Reshaping a nanobody against an oyster perlucin-like protein

A tryptophan sits on a helix of the perlucin-like protein from Saccostrea, with an isoleucine and a methionine close by. Charged side chains and several loops border this hydrophobic patch, the site the starting nanobody addresses. All structures and binding outcomes here come from computation, and none from measurement.

Target: MMGNKLLFIFMFYGFGASARCPNHWIRYSNNCYLFVTRYPMEWIDAMTFCKAYGAKLAEIKSSSVNYFLKHEARRLTRGSGRYWLGAIDIFSEGVWKWTSSNTRVYYSNWGRGEPNNVGSKGEHCAQLFSSHKFAWNDGRCHERHNFICQKSA

Starting nanobody: DVQLVESGGGSVQAGGSLRLSCAASGKILKIFSVGWFRQAPGKEREGVAAGLTGFGRTYYADSVKGRFTVSLDNAENTVYLQMNSLKPEDTALYYCAATNLFDFDLLSPPSYQYWGQGTQVTVSS

Predicted complex (target, then binder):
């Protein structure tokens, strides 16, 4: 009858206070993600915001993380939208690096024709972009957009 | 490697001005931030001002806000510290420092990897 539900719950839940995410953060694998949509910021301000919460701008190092973040961005975006990621090429054009680790971007999901470095000062900051079905785009770092923070669960 | 050489130090009366220069050479292309630090005798080194390369942002310690200005000359690979309305409390050995690490405590000495030799600033009352 009803006694079996407690056993199934116990068997399917992992134990780990470290696996919890704070309110408003979404868990995926070993990380917590915060989608900031109400306070668009320039890339550097978004990075600073994430750091104040013990986090970093999201780093996408696998196809599974990429799919998760695209899915959530699509669900949360009304109309056109862009989300800053933690990769830049401002110090060496065309060499994209994750800012937290200062390591090269190896896995990528650039939209068709991206990165294209359009504009007078160029586009040096990576973002998810709704017009690319939330594939990656290189954007002008001073523009104010949504962003995604990431920290360990 | 990055090499940093400060210049422009000297003696000045209170209320006066000085302009410090920090000439940089080597692998400049990977520098995220250049900062100015100072150390008075018997005191710990403290952050004064910093500038982010590529983002056009500057940061200042509260004690120098409105009096000191950081600027960058990319053509000369030089960072300047304009110091106005100098006070005897500004007397110190001034250091230029640089980092290629993405660290947001930009007025903290441990955040910086490369250091100059220092230039003396003395403000008499």
């Amino acid at each position: 009858m009803m006694g079996n539900k407690l056993l199934f719950i116990f068997m399917f839940y992992g134990f780990g206070a470290s696996a919890r995410c704070p309110n408003h953060w979404i868990r995926y694998s070993n990380n917590c993600y915060l989608f900031v949509t109400r306070y668009p910021m320039e890339w550097i301000d978004a990075m600073t915001f994430c750091k104040a919460y013990g986090a970093k701008l999201a780093e996408i190092k696998s196809s599974s993380v990429n799919y998760f973040l695209k899915h959530e961005a699509r669900r949360l975006t009304r109309g056109s939208g862009r989300y800053w990621l933690g990769a830049i090429d401002i110090f060496s054009e065309g060499v994209w690096k994750w800012t937290s680790s200062n390591t090269r971007v190896y896995y990528s999901n650039w939209g068709r024709g991206e990165p294209n470095n359009v504009g007078s000062k160029g586009e040096h900051c990576a973002q998810l972009f709704s017009s690319h079905k939330f594939a990656w785009n290189d954007g002008r770092c001073h523009e104010r957009h949504n962003f995604i923070c990431q920290k360990s669960a | 490697d990055v090499q940093l050489v400060e210049s422009g130090g000297g003696s000045v009366q209170a209320g006066g001005s000085l302009r410090l220069s920090c000439a940089a050479s080597g692998k400049i292309l990977k520098i995220f931030s250049v900062g100015w630090f100072r150390q008075a005798p018997g005191k710990e080194r403290e952050g004064v001002a910093a500038g982010l390369t590529g983002f056009g942002r500057t940061y200042y310690a509260d004690s120098v806000k409105g009096r000191f200005t950081v600027s960058l000359d990319n053509a000369e690979n030089t960072v300047y510290l304009q110091m106005n309305s100098l006070k005897p409390e500004d007397t110190a050995l001034y250091y230029c420092a640089a980092t290629n690490l993405f660290d947001f405590d930009l007025l903290s000495p441990p955040s910086y990897q490369y250091w100059g030799q220092g230039t003396q600033v003395t403000v008499s009352s």

Numbering is sequential along each chain, without an antibody scheme. At the outset, the binder's CDR2 meets target Trp43, Ile44 and Ile90, and its Arg57 forms salt bridges with target Glu42 and Asp45. CDR1 reaches target Phe91, while CDR3 covers target Met47 and its surroundings. Each round mutates the best design so far, the incumbent, and is compared with it.

The first round makes Phe102Val in CDR3, where the phenylalanine lies against target Trp43, Met47, Ile88, Phe91 and Thr99. The variant is predicted to bind better and becomes the incumbent. Valine keeps only Phe91 and Thr99, and binder Phe104 loses its packing, but binder Phe32, Phe55 and Asn100 gain target Ile44, Cys141 and Phe91, respectively. A smaller side chain may let the other loops settle closer.

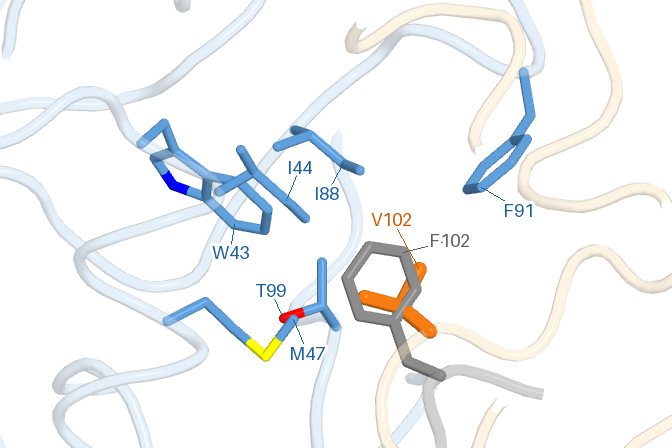
Phe102Val, with the old side chain gray, the new one orange, and target residues including Trp43, Phe91 and Thr99 blue. In every panel, a dashed line is a polar contact in that particular model; some don't hold up in repeat predictions, and the text doesn't count them.

Next comes Leu52Val/Gly54Lys/Asn100Ile/Val102Ser. In the incumbent, Leu52 touches target Ile44, Gly54 grazes His142, Asn100 meets Phe91, and Val102 meets Phe91 and Thr99. This set ranks worse. Val52 keeps Ile44 and Lys54 reaches Ile90 and Phe91, but Ile100 only brushes Phe91, and Ser102 trades its packing for a hydrogen bond to the Thr99 backbone. Thinner hydrophobic contact from CDR3 could be the cost, though no mutation is isolated.

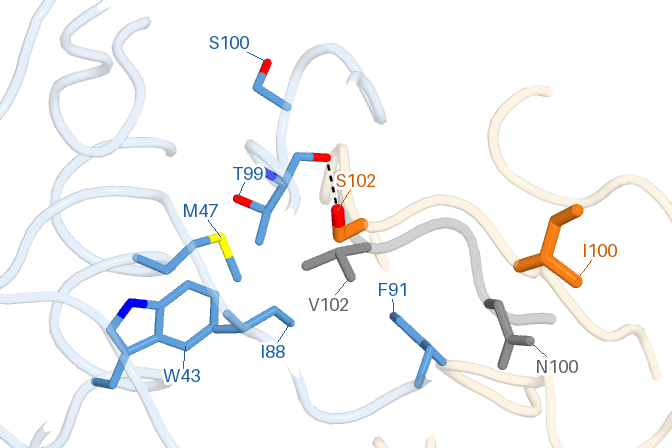
Val102Ser and Asn100Ile near target Met47, Phe91 and Thr99.

Phe55Tyr adds a hydroxyl to the CDR2 ring that rests on target Trp43, Ile44, Ile90 and Cys141. Predicted binding is far worse. The variant cannot be placed reliably, so there are no new contacts to read, but this largely nonpolar recess may accommodate a hydroxyl poorly.

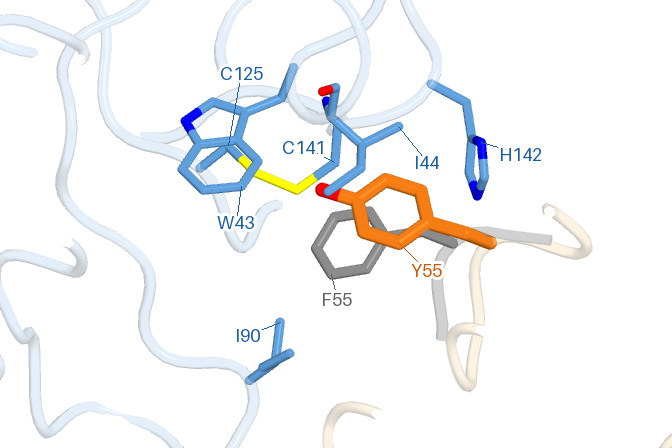
Phe55Tyr overlaid on the earlier pose, with target Trp43, Ile44, Ile90 and Cys141.

In Gly54Tyr/Phe104Tyr, both old residues are marginal to the interface, the glycine skimming target His142 and the phenylalanine target Lys51. The pair ranks better and is carried forward. Tyr54 spreads over target Ile90, His124, Cys141 and His142 and hydrogen-bonds to the Gly122 backbone, while Tyr104 stays peripheral. Binder Phe55 exchanges Ile90 for Cys125, and binder Asp103 gains a salt bridge to Lys51. Filling the space beside the glycine is the likelier benefit, although the mutations are not tested apart.

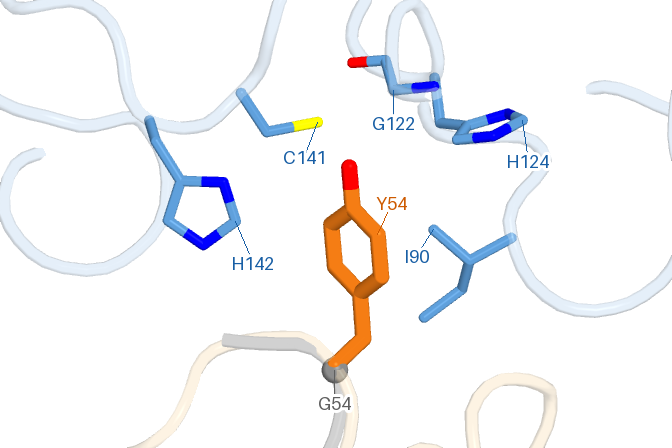
Gly54Tyr beside target Ile90, Gly122, His124, Cys141 and His142.

Phe55Leu puts an aliphatic side chain where the ring now contacts target Trp43, Ile44, Cys125 and Cys141. It ranks far worse. Leucine retains only Cys141, binder Tyr54 loses His124 and Cys141, and binder Phe32 loses Ile44. Hydrophobicity alone seems insufficient here: the broad, flat ring probably both fills the recess and positions its neighbors.

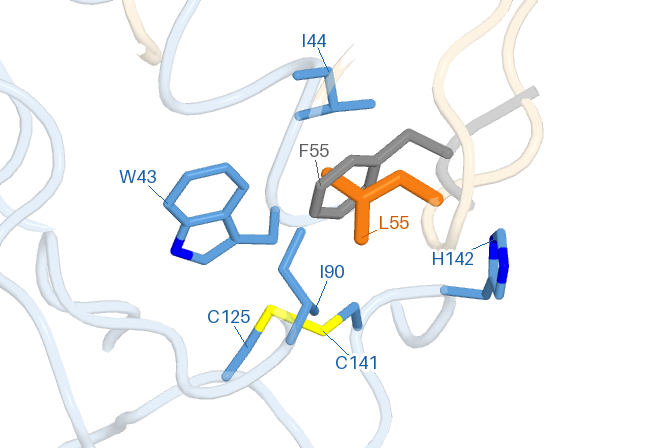
Phe55Leu among target Trp43, Ile44, Cys125 and Cys141.

The following round, Phe32Leu/Arg57Lys, changes a ring touching target Ile44 and Phe91 and an arginine that pairs with Glu42 and Asp45 while leaning on Ile44. The result is predicted to bind far worse. Leu32 merely grazes Ile90, and Lys57 keeps Ile44 and Asp45 but lets go of Glu42. Arginine's wide guanidinium can span two carboxylates more easily than lysine's amine, yet the missing ring could matter just as much.

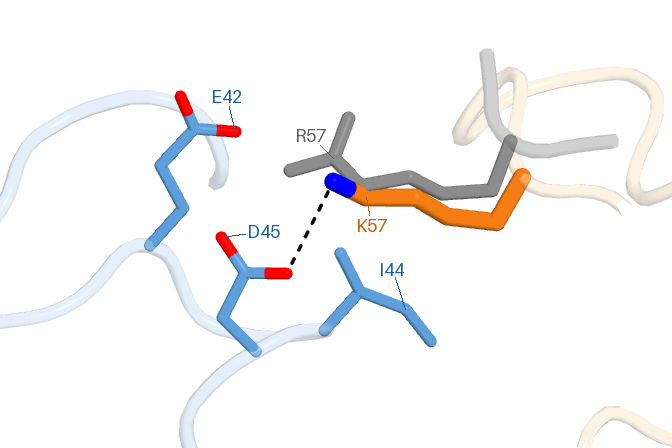
Arg57Lys facing target Glu42, Ile44 and Asp45.

Val102Tyr returns an aromatic ring to a position where valine now rests only on target Thr99. The variant ranks worse. Tyrosine adds Met47, Ile88 and Phe91, but binder Phe55 shifts from Cys125 to Ile90 and the salt bridge from binder Asp103 to Lys51 disappears. As with the original phenylalanine, bulk here seems to buy local contact at the expense of the overall fit.

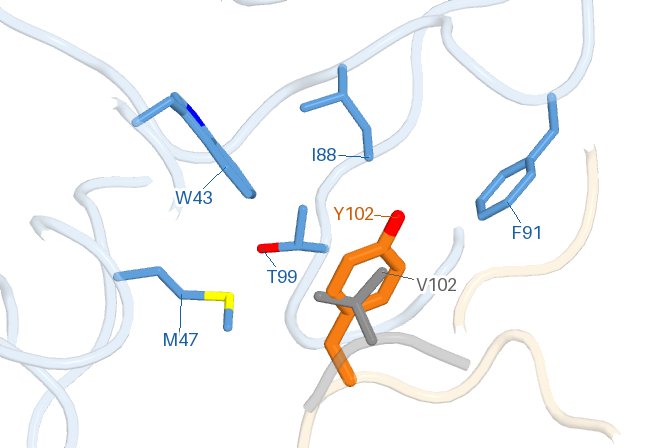
Val102Tyr with target Met47, Ile88, Phe91 and Thr99.

Phe32Lys/Asn100Phe/Val102Tyr/Tyr104Trp replaces the binder's contacts with target Ile44 and Phe91 from position 32, Phe91 from 100, Thr99 from 102 and, faintly, Lys51 from 104. The prediction is far worse binding. Lys32 keeps only Phe91, Phe100 finds no stable partner, Tyr102 touches just Thr99, and Trp104 reaches Ile44 and Met47. Binder Phe55 also loses both cysteines, suggesting that the combined changes displace CDR2.

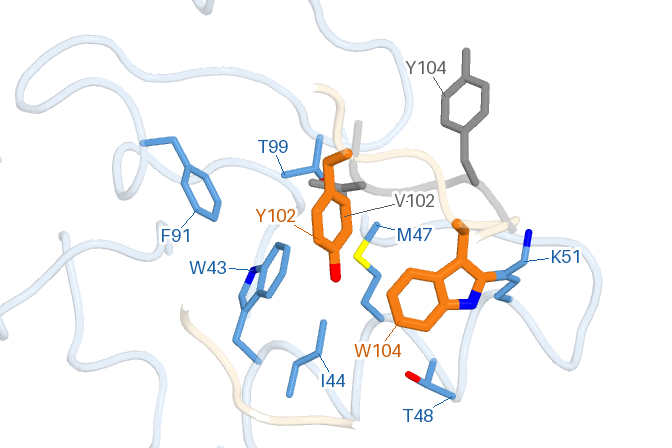
Val102Tyr and Tyr104Trp near target Ile44, Met47, Lys51 and Thr99.

Then comes Lys30Arg/Ile31Leu/Leu101Arg/Asp103Asn. Binder Lys30 skims target Ile90 and Phe91, Ile31 has no lasting contact, Leu101 grazes target Asn102, and Asp103 engages target Lys51 and Ser100. The combination is predicted to bind better and takes over as incumbent. Arg30 hydrogen-bonds to the Ile90 backbone and lies against Phe91, Leu31 brushes both, and Arg101 meets target Asn102. Asn103 leaves the interface, while binder Tyr104 settles on Met47 and Lys51. The new contacts together apparently outweigh the lost salt bridge, but none can be credited alone.

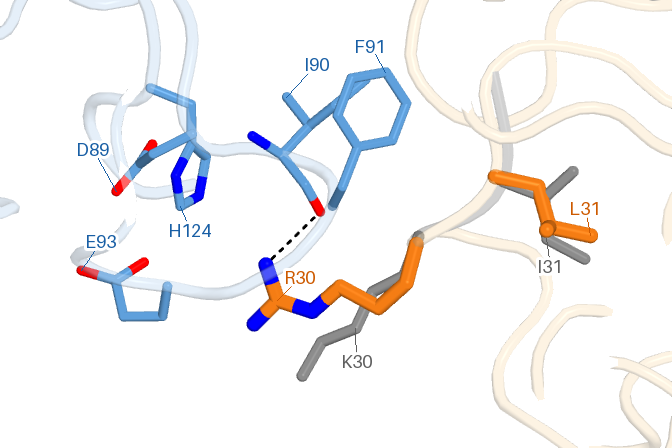
Lys30Arg and Ile31Leu beside target Asp89, Ile90 and Phe91.

Leu29Phe/Phe32Asp/Tyr54Lys/Phe55Tyr alters a leucine lightly touching target Ile90 and the three rings that cover Trp43, Ile44, Ile90, Phe91, His124 and the cysteines. It ranks far worse, and no dependable pose emerges. Placing charges against hydrophobic surface is plausibly costly, and Phe55Tyr has already done badly by itself.

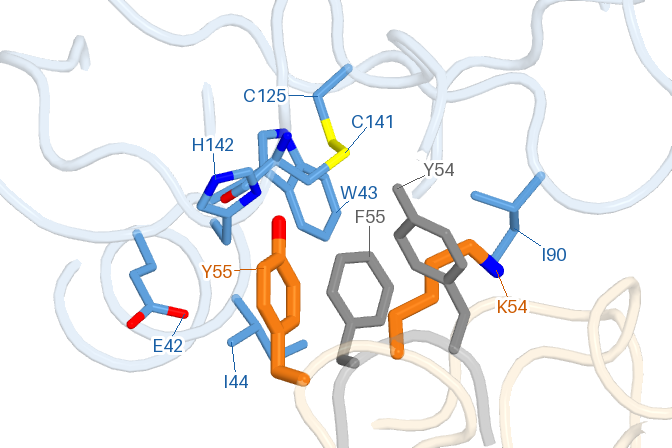
Phe55Tyr and Tyr54Lys superposed on the earlier pose, near target Trp43, Ile44, Ile90 and Cys141.

With Arg30Pro/Leu52Pro/Tyr54Phe/Tyr104Phe, the affected target contacts are Ile90 and Phe91 for Arg30, Ile44 for Leu52, Ile90, His124 and Cys141 for Tyr54, and Met47 and Lys51 for Tyr104. This variant is predicted to bind far worse. Its position on the target is unresolved, so contacts offer no explanation. The prolines might distort CDR1 and CDR2, and little can be concluded about the two hydroxyls.

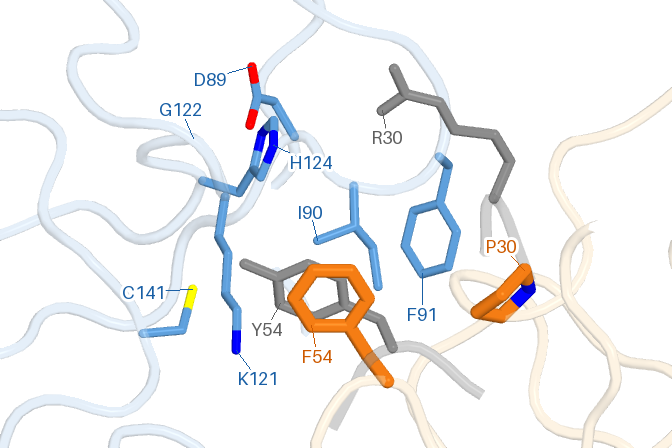
Tyr54Phe and Arg30Pro laid onto the earlier pose, with target Ile90, Phe91, His124 and Cys141.

Arg30Trp/Leu31Met changes the CDR1 pair at target Ile90 and Phe91, where the arginine makes its backbone hydrogen bond and the leucine only glancing contact. The design ranks worse. Both new residues just skim Phe91, and binder Arg101 loses target Asn102. The rigid indole may follow this loop less well than a flexible arginine, though methionine could share the blame.

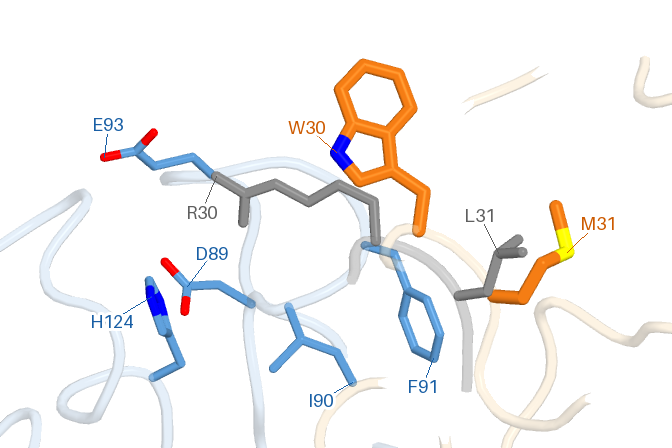
Arg30Trp and Leu31Met near target Ile90 and Phe91.

In Leu31Asp/Arg57Lys, the leucine starts at the edge of target Ile90 and Phe91, and the arginine on Glu42, Ile44 and Asp45. Far worse binding is predicted. Lysine again gives up Glu42. Asp31 stays peripheral, but binder Arg30 loses its hydrogen bond and binder Phe32 loses Ile44 and Phe91. The shared lysine is suspect, although a carboxylate beside hydrophobic residues could unsettle CDR1 independently.

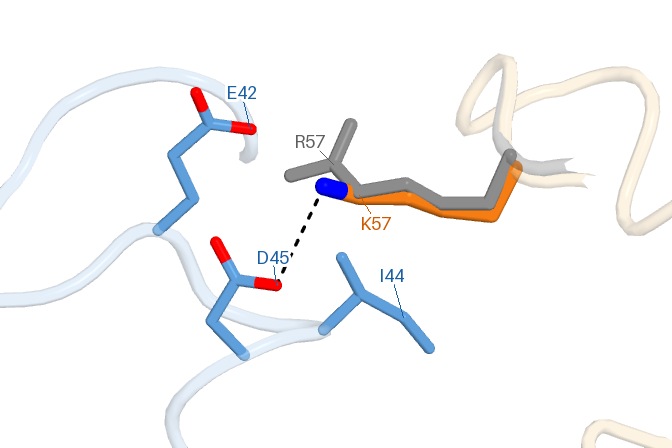
Arg57Lys opposite target Glu42, Ile44 and Asp45.

Leu31Ile/Asn100Arg exchanges the same lightly engaged leucine and the asparagine resting on target Phe91. The ranking is about the same, and the incumbent stays. Arg100 keeps Phe91 and Ile31 brushes it. Binder Arg30 loses its hydrogen bond with no clear penalty, so that bond seems not to be decisive by itself.

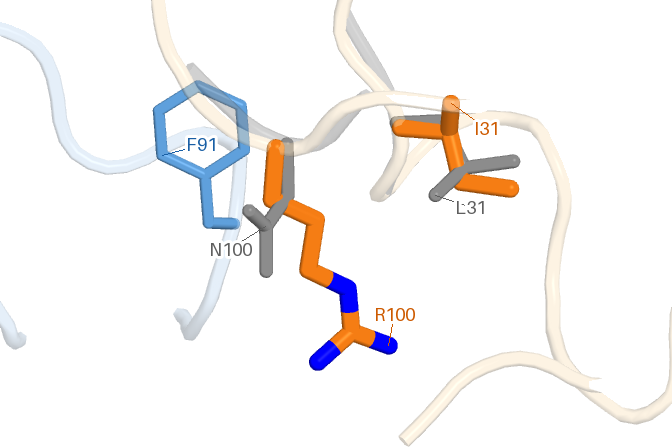
Asn100Arg and Leu31Ile around target Phe91.

Phe55Tyr is now made alone in the current incumbent, where the ring touches target Trp43, Ile44, Cys125 and Cys141. Once more it ranks far worse. Tyrosine hydrogen-bonds to the Ile44 backbone and contacts Ile44, Cys141 and His142, but leaves Trp43 and Cys125, while binder Arg57 comes off Ile44. Satisfying the hydroxyl appears to pull the ring out of its seat.

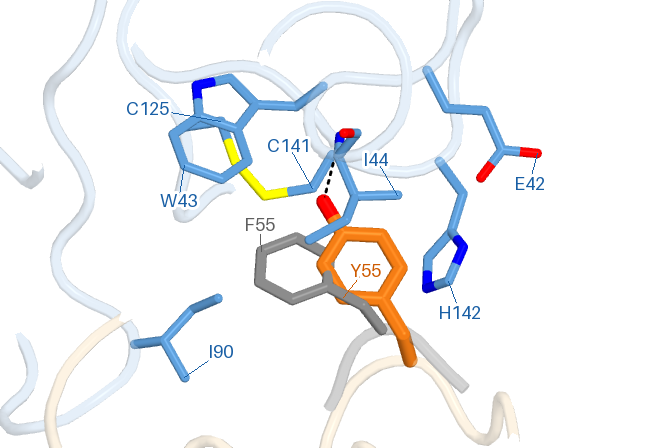
Phe55Tyr among target Trp43, Ile44, Cys125, Cys141 and His142.

Asn100Asp/Tyr104Trp changes the binder residues lying on target Phe91 and on Met47 and Lys51, respectively. The pair is predicted to bind worse. Those contacts survive and Trp104 adds Ile44, while binder Arg30 loses its hydrogen bond. The contacts do not clearly explain the drop, though a negative charge beside Phe91 or the larger ring may fit poorly.

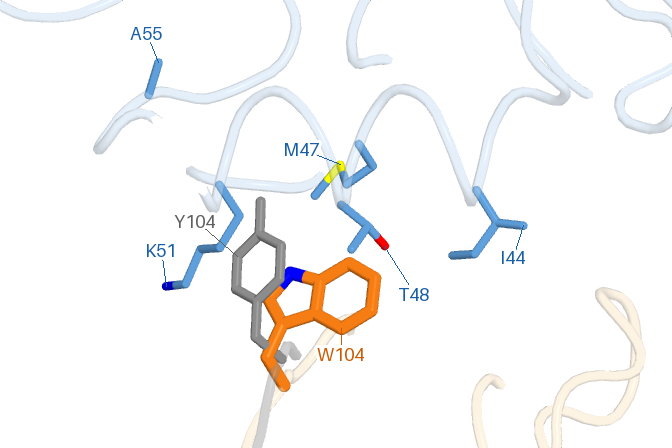
Tyr104Trp near target Ile44, Met47 and Lys51.

The best design is therefore the incumbent from the ninth round, carrying Lys30Arg/Ile31Leu/Gly54Tyr/Leu101Arg/Phe102Val/Asp103Asn/Phe104Tyr. It ranks far better than the start, and its interface is modelled with confidence.

Final nanobody: DVQLVESGGGSVQAGGSLRLSCAASGKILRLFSVGWFRQAPGKEREGVAAGLTYFGRTYYADSVKGRFTVSLDNAENTVYLQMNSLKPEDTALYYCAATNRVNYDLLSPPSYQYWGQGTQVTVSS

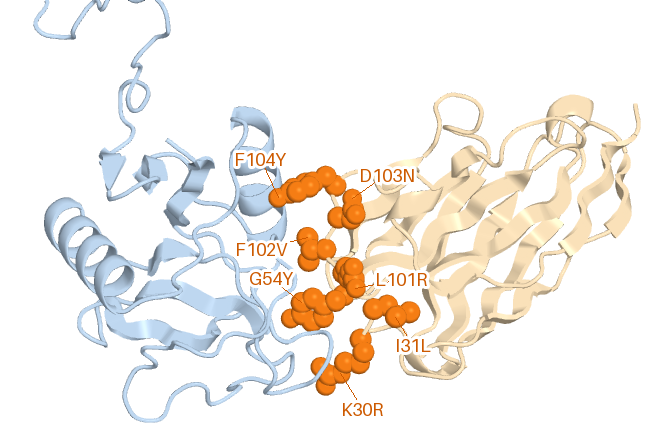
The whole final complex, with the target pale blue, the binder pale orange and the side chains that differ from the start as orange spheres.

The predictions favor a binder centered on Phe55, an unsubstituted ring against target Trp43, Ile44, Cys125 and Cys141. They also favor a compact hydrophobic residue such as valine at 102, beside target Met47 and Thr99. Those preferences rest on single mutations. Combined mutations lend softer support to Tyr54 over target Ile90 and His124, Phe32 between Ile44 and Phe91, and Arg57 spanning Glu42 and Asp45. Around that core, the preferred design has binder Leu52 on target Ile44, Arg30 and Asn100 at Phe91, Arg101 at target Asn102, and Tyr104 on Met47 and Lys51.

The predictions argue against tyrosine or leucine at binder position 55 and aromatic bulk at 102, and less directly against lysine at 57, charges at 31 or 32, and prolines in CDR1 and CDR2. On this surface, an added contact is seldom expected to help if it unseats the CDR2 rings.